Interviewer: What is the target, and where does the binder sit?

Designer: It is a DUF217 family protein from Halobacteriales, possibly just one domain. The site combines hydrophobic and polar helical surfaces with an acidic loop. Every structure and binding effect here is computed, and however believable, none is measured.

Interviewer: The target sequence is: MADDTVTVTIETPDNRDEIEVVPEAIDVLNESDEGMPTVIGDLAMLGVAQQLHAVLHHAQGDIGVEESDANEQAMERTMELFEERFGQPFEEMMGHGH

The starting 91-residue minibinder is: SNLSIPQKAALLFLIFVTILKKNGIVDETALKIAEEVVKDGKDAKSLDEVEKKLEEAIAKYPDVNPDDVENLLDTFRAAAGYLIFQEKRRQ

Co-folded model of the target and the binder:
């Protein structure tokens, strides 16, 4: 079988990366009719929100993350961007499983 | 793909727990629990059934860190919520 990868470019003002992705691997997790870039973006933002939630809500001081106004503001801004993308706050997404 | 929504949720849950473990946020027992959920939930017919399998798996490890228990539940619920969101986005 030919190597059926696609190149996905991820770029910020200061940095650029390219990753190769097998489309079928993304399709395994995709329950929508959206394309691969949307699903990759979803997983990245969901992963960041979930990791930050775990660090900040369950690890007050225990894993070396300093509680500060700057950290709370970064977390709050991250969750606002999550809500913008997913149309619901992260906490609501967690509540849908009951 | 041929996977059901409950199966996709269990897989996504395991992926996120694996990342938590690699980042030192949960320990090896939490990862073992997540692996059991994928195995024991493969025939699950609903997200609620997979969550019950998670609760049952947690109960098998009474010494599991309470913070890891909360992280496991939160992580599964996030994975399940995302798949529900994907399904609604199709509409």
């Amino acid at each position: 079988m030919a190597d059926d990868t696609v190149t996905v470019t991820i770029e910020t003002p200061d940095n650029r990366d390219e990753i190769e992705v097998v489309p079928e691997a993304i399709d395994v997790l995709n329950e929508s009719d959206e394309g691969m870039p949307t699903v990759i973006g979803d997983l990245a933002m969901l992963g960041v929100a979930q990791q930050l939630h775990a660090v900040l809500h369950h690890a007050q001081g225990d894993i070396g993350v300093e509680e500060s106004d700057a950290n709370e503001q970064a977390m709050e801004r991250t969750m606002e961007l999550f809500e913008e993308r997913f149309g619901q706050p992260f906490e609501e997404m967690m509540g849908h499983g009951h | 793909s041929n996977l059901s929504i409950p199966q996709k949720a269990a897989l996504l849950f395991l992926i996120f727990v694996t990342i938590l473990k690699k980042n030192g946020i949960v320990d090896e027992t939490a990862l073992k629990i997540a692996e059991e959920v994928v195995k024991d939930g493969k025939d699950a017919k609903s997200l609620d059934e997979v969550e019950k399998k998670l609760e049952e798996a947690i109960a098998k490890y009474p010494d599991v860190n309470p913070d890891d228990v909360e992280n496991l539940l939160d992580t599964f619920r996030a994975a399940a919520g995302y798949l529900i969101f994907q399904e609604k986005r199709r509409q």

The first step mutates the binder's isoleucine 5 to asparagine and arginine 77 to valine. They pack on the target's Glu31 and Met94, respectively. What happens?

Designer: The design ranks worse, so the start remains the incumbent, our best so far. Val77 still meets Met94, but Asn5 loses steady contact, which may loosen the hold on the loop.

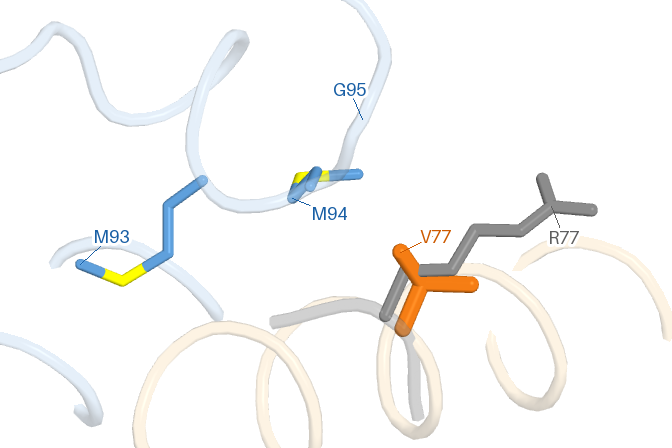
Arginine 77 to valine near Met93 and Met94, with the old side chain gray, the new one orange and target residues blue. These views use one predicted model apiece and draw its polar contacts as dashes; only those that persist from model to model count as bonds in the text.

Interviewer: What about leucine 12 to isoleucine? The leucine rests on target Leu43.

Designer: Computed binding goes up, making this the incumbent. Ile12 only grazes target Leu29 and Leu43, but binder Lys8 and Gln86 gain loop contacts, so the benefit may be indirect.

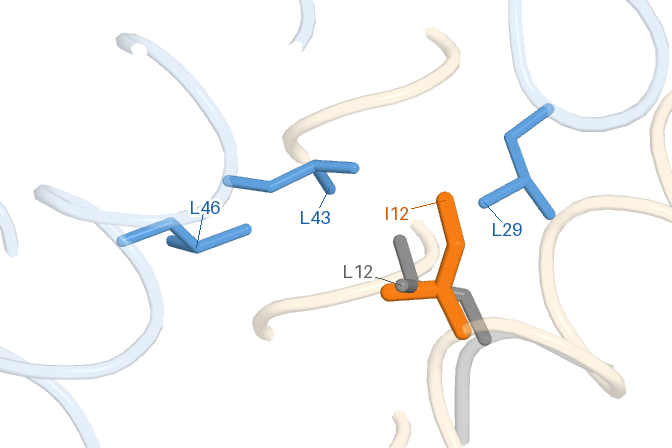
Leucine 12 to isoleucine, with target Leu29, Leu43 and Leu46.

Interviewer: Next come leucine 11 to glutamate and phenylalanine 85 to tyrosine. Leu11 touches target Leu29, and Phe85 target Phe86 and Met93.

Designer: The modelled interaction gets weaker. Tyr85 keeps both partners, while Glu11 hardly reaches Leu29. A charge probably suits that greasy neighbor poorly, though either mutation could be responsible.

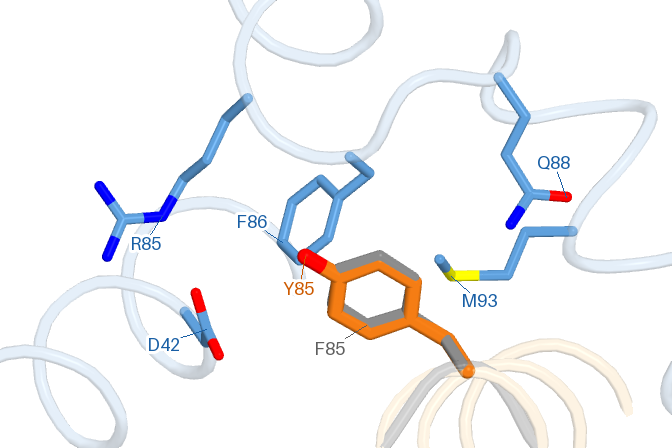
Phenylalanine 85 to tyrosine, with target Phe86 and Met93.

Interviewer: And serine 1 to isoleucine with phenylalanine 85 to asparagine? Ser1 touches target Asp27 and Val28, hydrogen-bonding to Asp27 through the backbone.

Designer: That ranks far worse. Ile1 keeps only Val28. Asn85 retains its partners and bonds to target Phe86's backbone, but a small amide may replace a hydrophobic ring poorly.

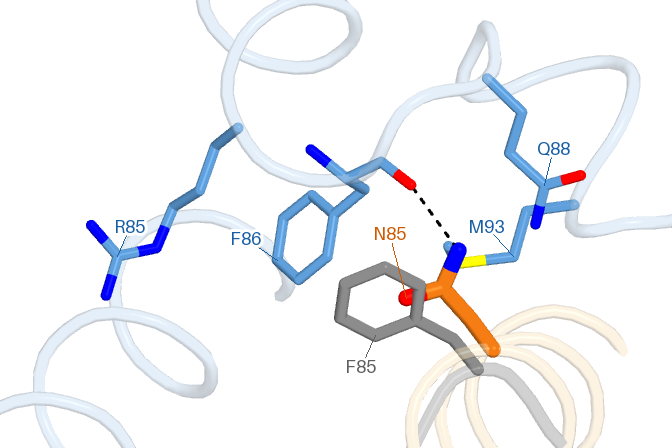
Phenylalanine 85 to asparagine, with target Phe86 and Met93.

Interviewer: Take glutamine 86 to phenylalanine and arginine 89 to alanine. Gln86 bonds to the target backbone at Leu29, Glu31 and Ser32, while Arg89 forms a salt bridge with target Asp42.

Designer: Computed binding goes down. The new ring makes only glancing contacts, and Ala89 none that last. Exposed backbone needs hydrogen-bond partners, so losing the glutamine plausibly contributes.

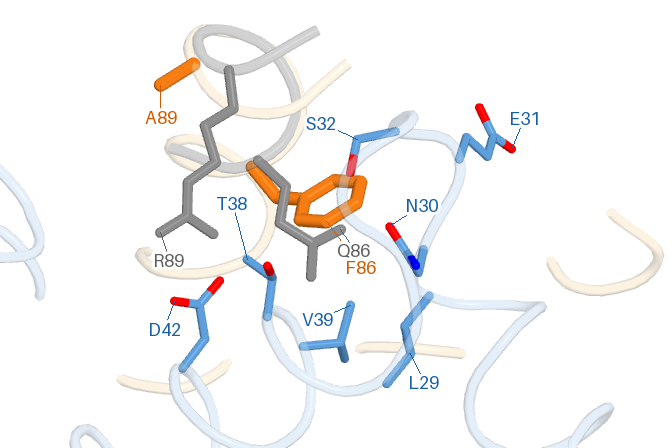
Glutamine 86 to phenylalanine and arginine 89 to alanine, with target Glu31, Ser32 and Asp42.

Interviewer: What does phenylalanine 85 to alanine do alone, given the ring's packing on target Phe86 and Met93?

Designer: It ranks worse. Ala85 just brushes target Gln88 and Met93, suggesting that the ring's hydrophobic coverage matters.

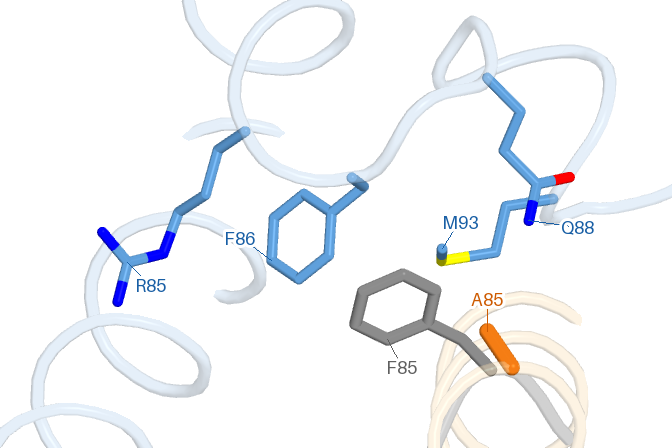
Phenylalanine 85 to alanine, with target Phe86, Gln88 and Met93.

Interviewer: Now lysine 8 to tyrosine and aspartate 74 to asparagine. Lys8 bonds to the target's Asn30 backbone and pairs with Glu31. Asp74 bonds to target His58 and touches His53 and Met94.

Designer: The modelled interaction gets much weaker. Tyr8 shifts toward target Ala25 and Ile26, and Asn74 keeps only Met94. Both give up charged anchors, so either loss could explain it.

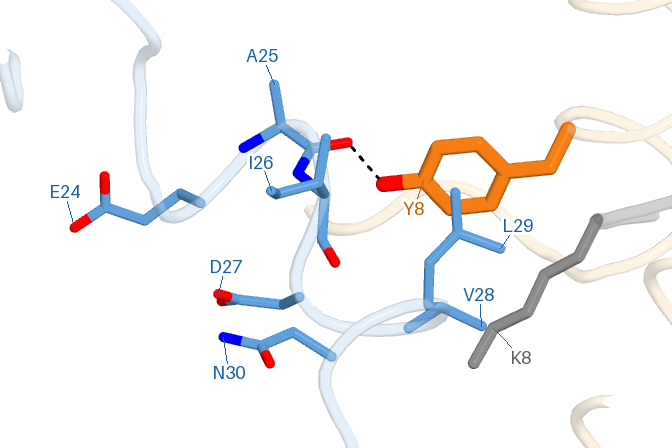
Lysine 8 to tyrosine, with target Ala25, Ile26, Val28 and Leu29.

Interviewer: How about leucine 11 to isoleucine, where it meets target Leu29?

Designer: The ranking is essentially unchanged, and the incumbent stays. Ile11 keeps that contact, so either hydrophobic shape seems acceptable.

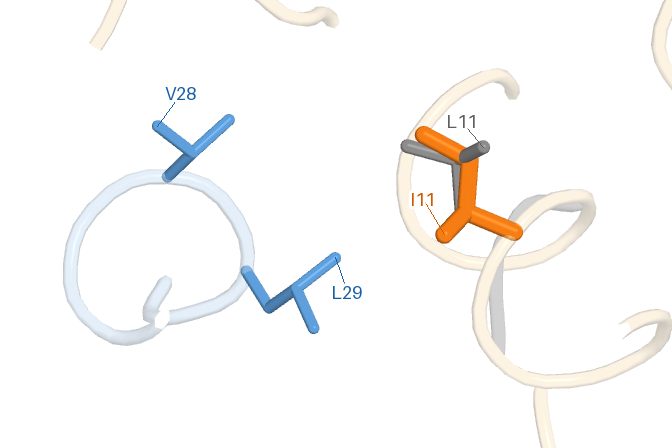
Leucine 11 to isoleucine, with target Val28 and Leu29.

Interviewer: Consider alanine 78 to leucine with glutamate 87 to histidine. Ala78 touches target Phe90, and Glu87 lies near the like-charged target Glu31.

Designer: Computed binding goes up, and both mutations carry forward. Leu78 reaches target Leu46, Gln50, Phe90, Met93 and Met94, while His87 hydrogen-bonds to Glu31. Filling a hollow and relieving repulsion could each help.

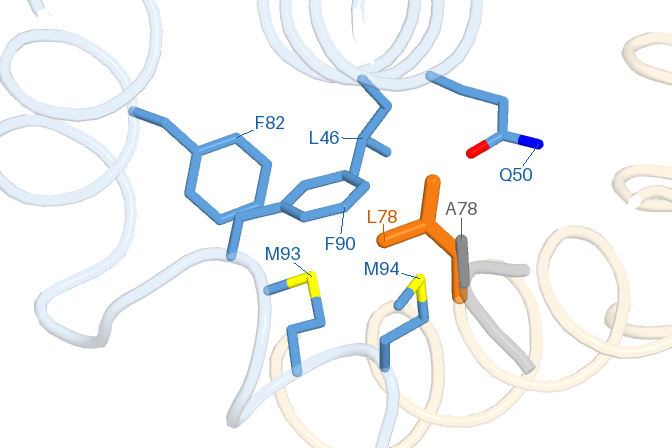
Alanine 78 to leucine, with target Leu46, Gln50, Phe90, Met93 and Met94.

Interviewer: And isoleucine 19 to alanine with valine 50 to alanine? Ile19 skims target Gln51, and Val50 has no steady target partner.

Designer: Computed binding holds about level, so neither is kept. The alanines' contacts are just as sparse, suggesting that these positions contribute little.

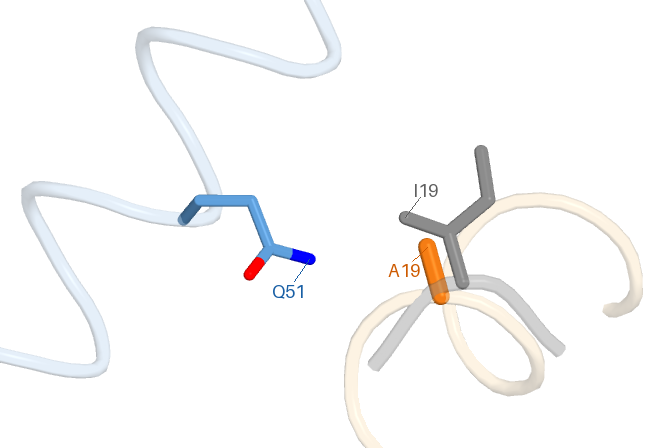
Isoleucine 19 to alanine, with target Gln51.

Interviewer: Next are lysine 8 to alanine and asparagine 71 to glutamate. Lys8 grips the loop, while Asn71 brushes target Gln50, Ala54 and His58.

Designer: The pair ranks worse. Glu71 bonds to Gln50, but Ala8 only grazes target Leu29. The new bond probably cannot repay the lost salt bridge and backbone bond.

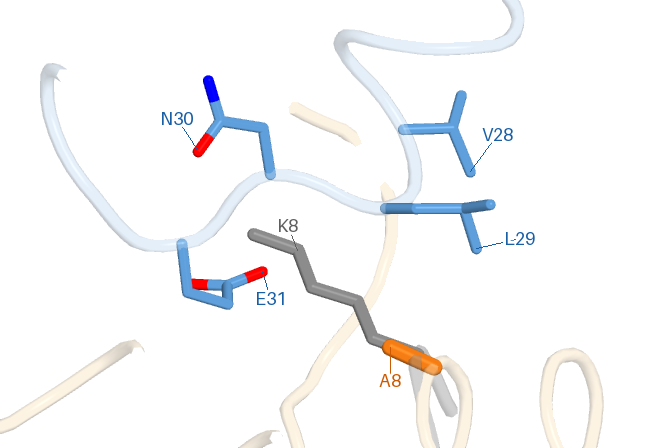
Lysine 8 to alanine, with target Leu29, Asn30 and Glu31.

Interviewer: What of leucine 20 to phenylalanine and arginine 89 to tyrosine? Leu20 lies on target Gln51. Arg89 pairs with target Asp42 but sits near the target's positive Arg85.

Designer: The modelled interaction gets stronger, giving a new incumbent. Phe20 covers both target Gln50 and Gln51. Tyr89 has no steady partner, but binder Arg90 gains contacts with target Asp33 and Glu34. Broader packing or this rearrangement may be responsible.

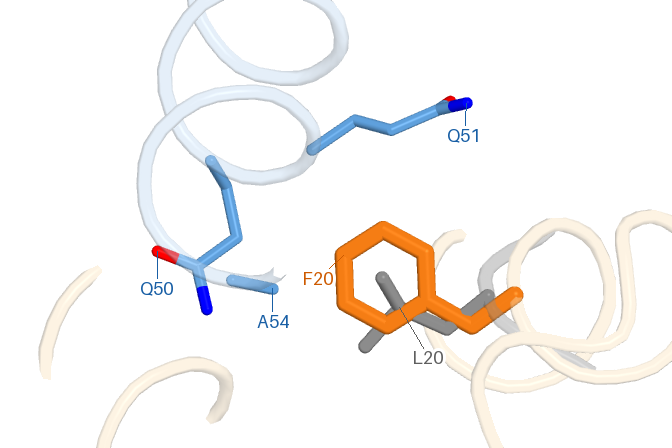
Leucine 20 to phenylalanine, with target Gln50, Gln51 and Ala54.

Interviewer: Then lysine 8 to histidine with isoleucine 12 to valine? Lys8 still holds target Asn30 and Glu31, and Ile12 now packs on target Leu29 and Leu43.

Designer: Computed binding goes down sharply. His8 bonds to Glu31 without a salt bridge, and the shorter Val12 loses Leu43. Both charge and reach may matter.

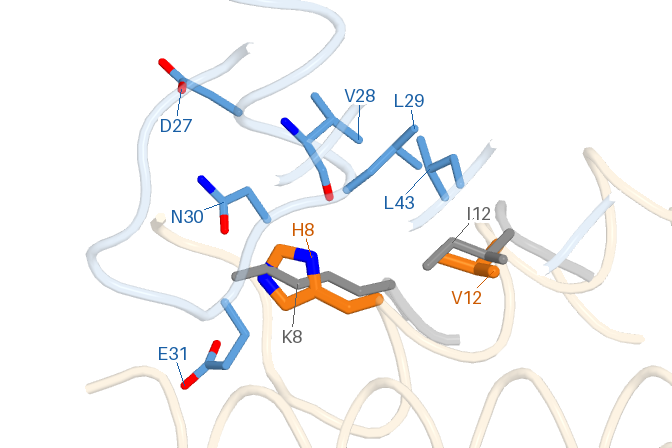
Lysine 8 to histidine and isoleucine 12 to valine, with target Leu29, Glu31 and Leu43.

Interviewer: What about leucine 78 to tyrosine? The leucine nestles among target Leu46, Gln50, Phe90 and Met93.

Designer: It ranks far worse. Tyr78 touches Gln50, Phe90 and target Met94, but loses Leu46 and Met93. The hollow seems ill-suited to a bulky, polar-tipped ring.

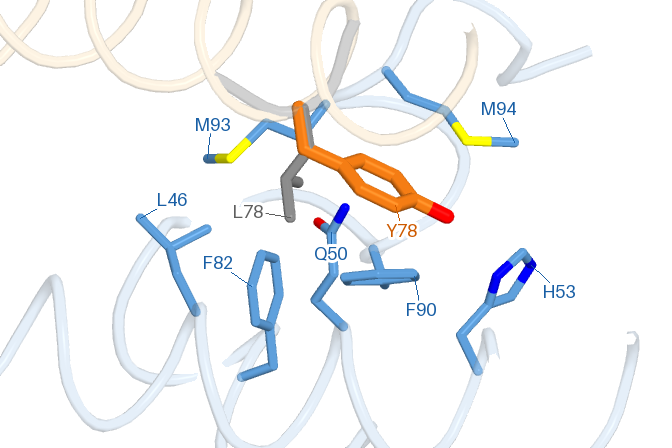
Leucine 78 to tyrosine, with target Leu46, Gln50, Phe90 and Met93.

Interviewer: And tyrosine 82 to valine? Tyr82 bonds to target Asp42 and packs on target Leu46 and Phe86.

Designer: The modelled interaction gets weaker. Val82 keeps the hydrophobic partners but loses Asp42. Binder Gln86 bonds there instead, giving up its bond to target Ser32, apparently a poor trade.

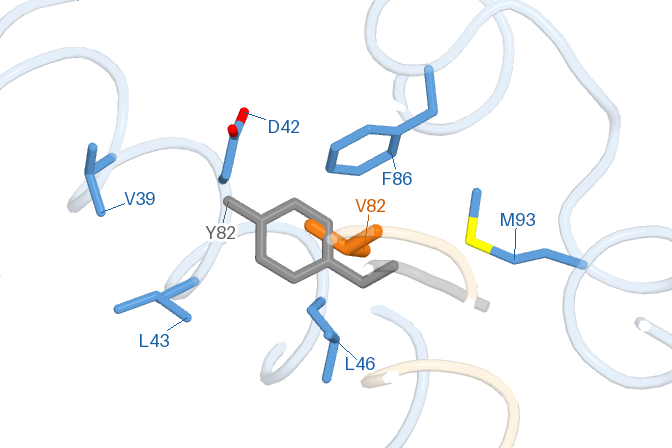
Tyrosine 82 to valine, with target Asp42, Leu46 and Phe86.

Interviewer: How does tyrosine 82 to leucine fare, together with serine 1 to threonine? Tyr82 has those same partners, and Ser1 now barely meets target Asp27 and Val28.

Designer: Computed binding goes down steeply. Thr1 has no steady contact. Leu82 packs on all three partners but cannot hydrogen-bond to Asp42. As with valine, the missing hydroxyl is a likely cost, though threonine may add to it.

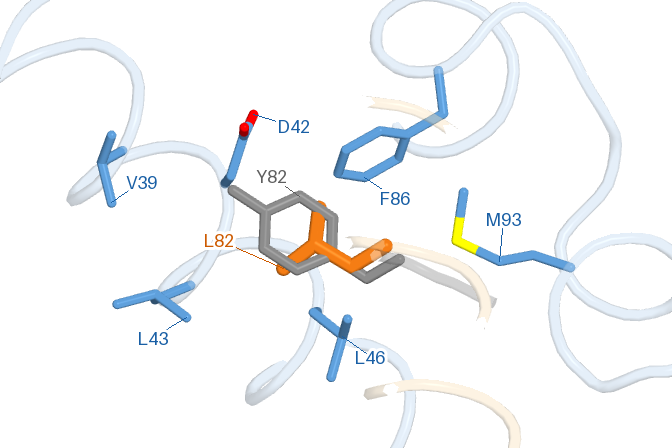
Tyrosine 82 to leucine, with target Asp42, Leu46 and Phe86.

Interviewer: What about glutamate 70 to leucine? Glu70 leans on target His58.

Designer: It ranks about the same and is not kept. Leu70 loses that contact, which therefore seems dispensable.

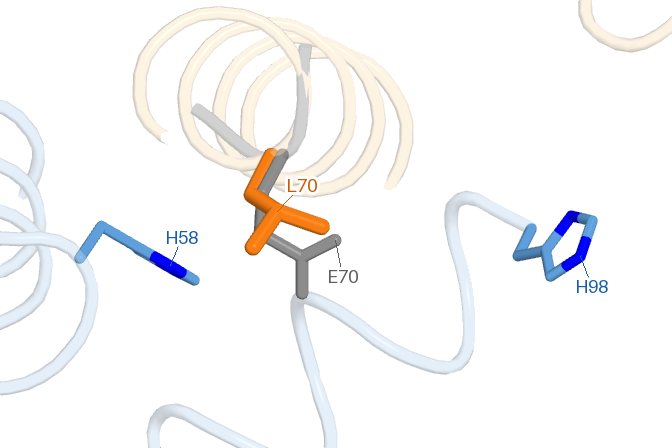
Glutamate 70 to leucine, with target His58 and His98.

Interviewer: Which design comes out best overall?

Designer: The one carrying Ile12, Phe20, Leu78, His87 and Tyr89. It ranks far better than the start, with a confidently predicted interface.

Its sequence is: SNLSIPQKAALIFLIFVTIFKKNGIVDETALKIAEEVVKDGKDAKSLDEVEKKLEEAIAKYPDVNPDDVENLLDTFRLAAGYLIFQHKYRQ

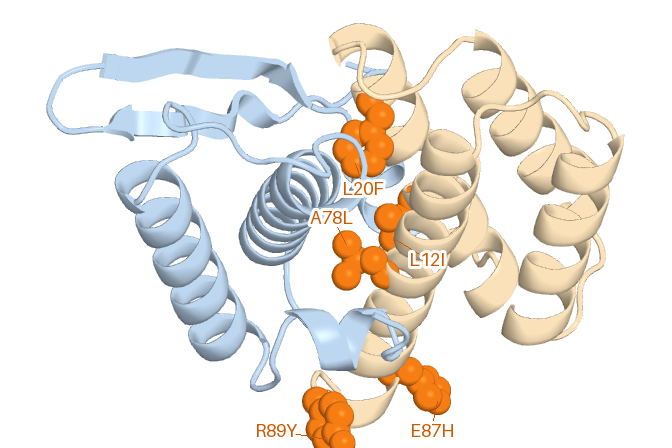
The final complex, with the target pale blue, the binder pale orange and side chains that differ from the start as orange spheres.

Interviewer: So what does this target want from a binder?

Designer: The predictions favor hydrophobic packing edged by polar anchors. On the binder's first helix, that means Lys8 for target Asn30 and Glu31, leucine or isoleucine at 11 and Ile12 for target Leu29 and Leu43, and Phe20 over target Gln50 and Gln51.

On its fourth helix, they favor Leu78 in the hollow by target Phe90, Tyr82 bonding to target Asp42, and Phe85 on target Phe86 and Met93. Gln86 and His87 supply hydrogen bonds to the loop. Support for positions 8, 20, 86 and 87 comes from paired mutations, so it is less certain.

Binder positions 19 and 70 look tolerant. The predictions argue against tyrosine at 78, shrinking 82 or 85, giving up the lysine at 8, and probably placing acidic side chains beside target Leu29 or Glu31.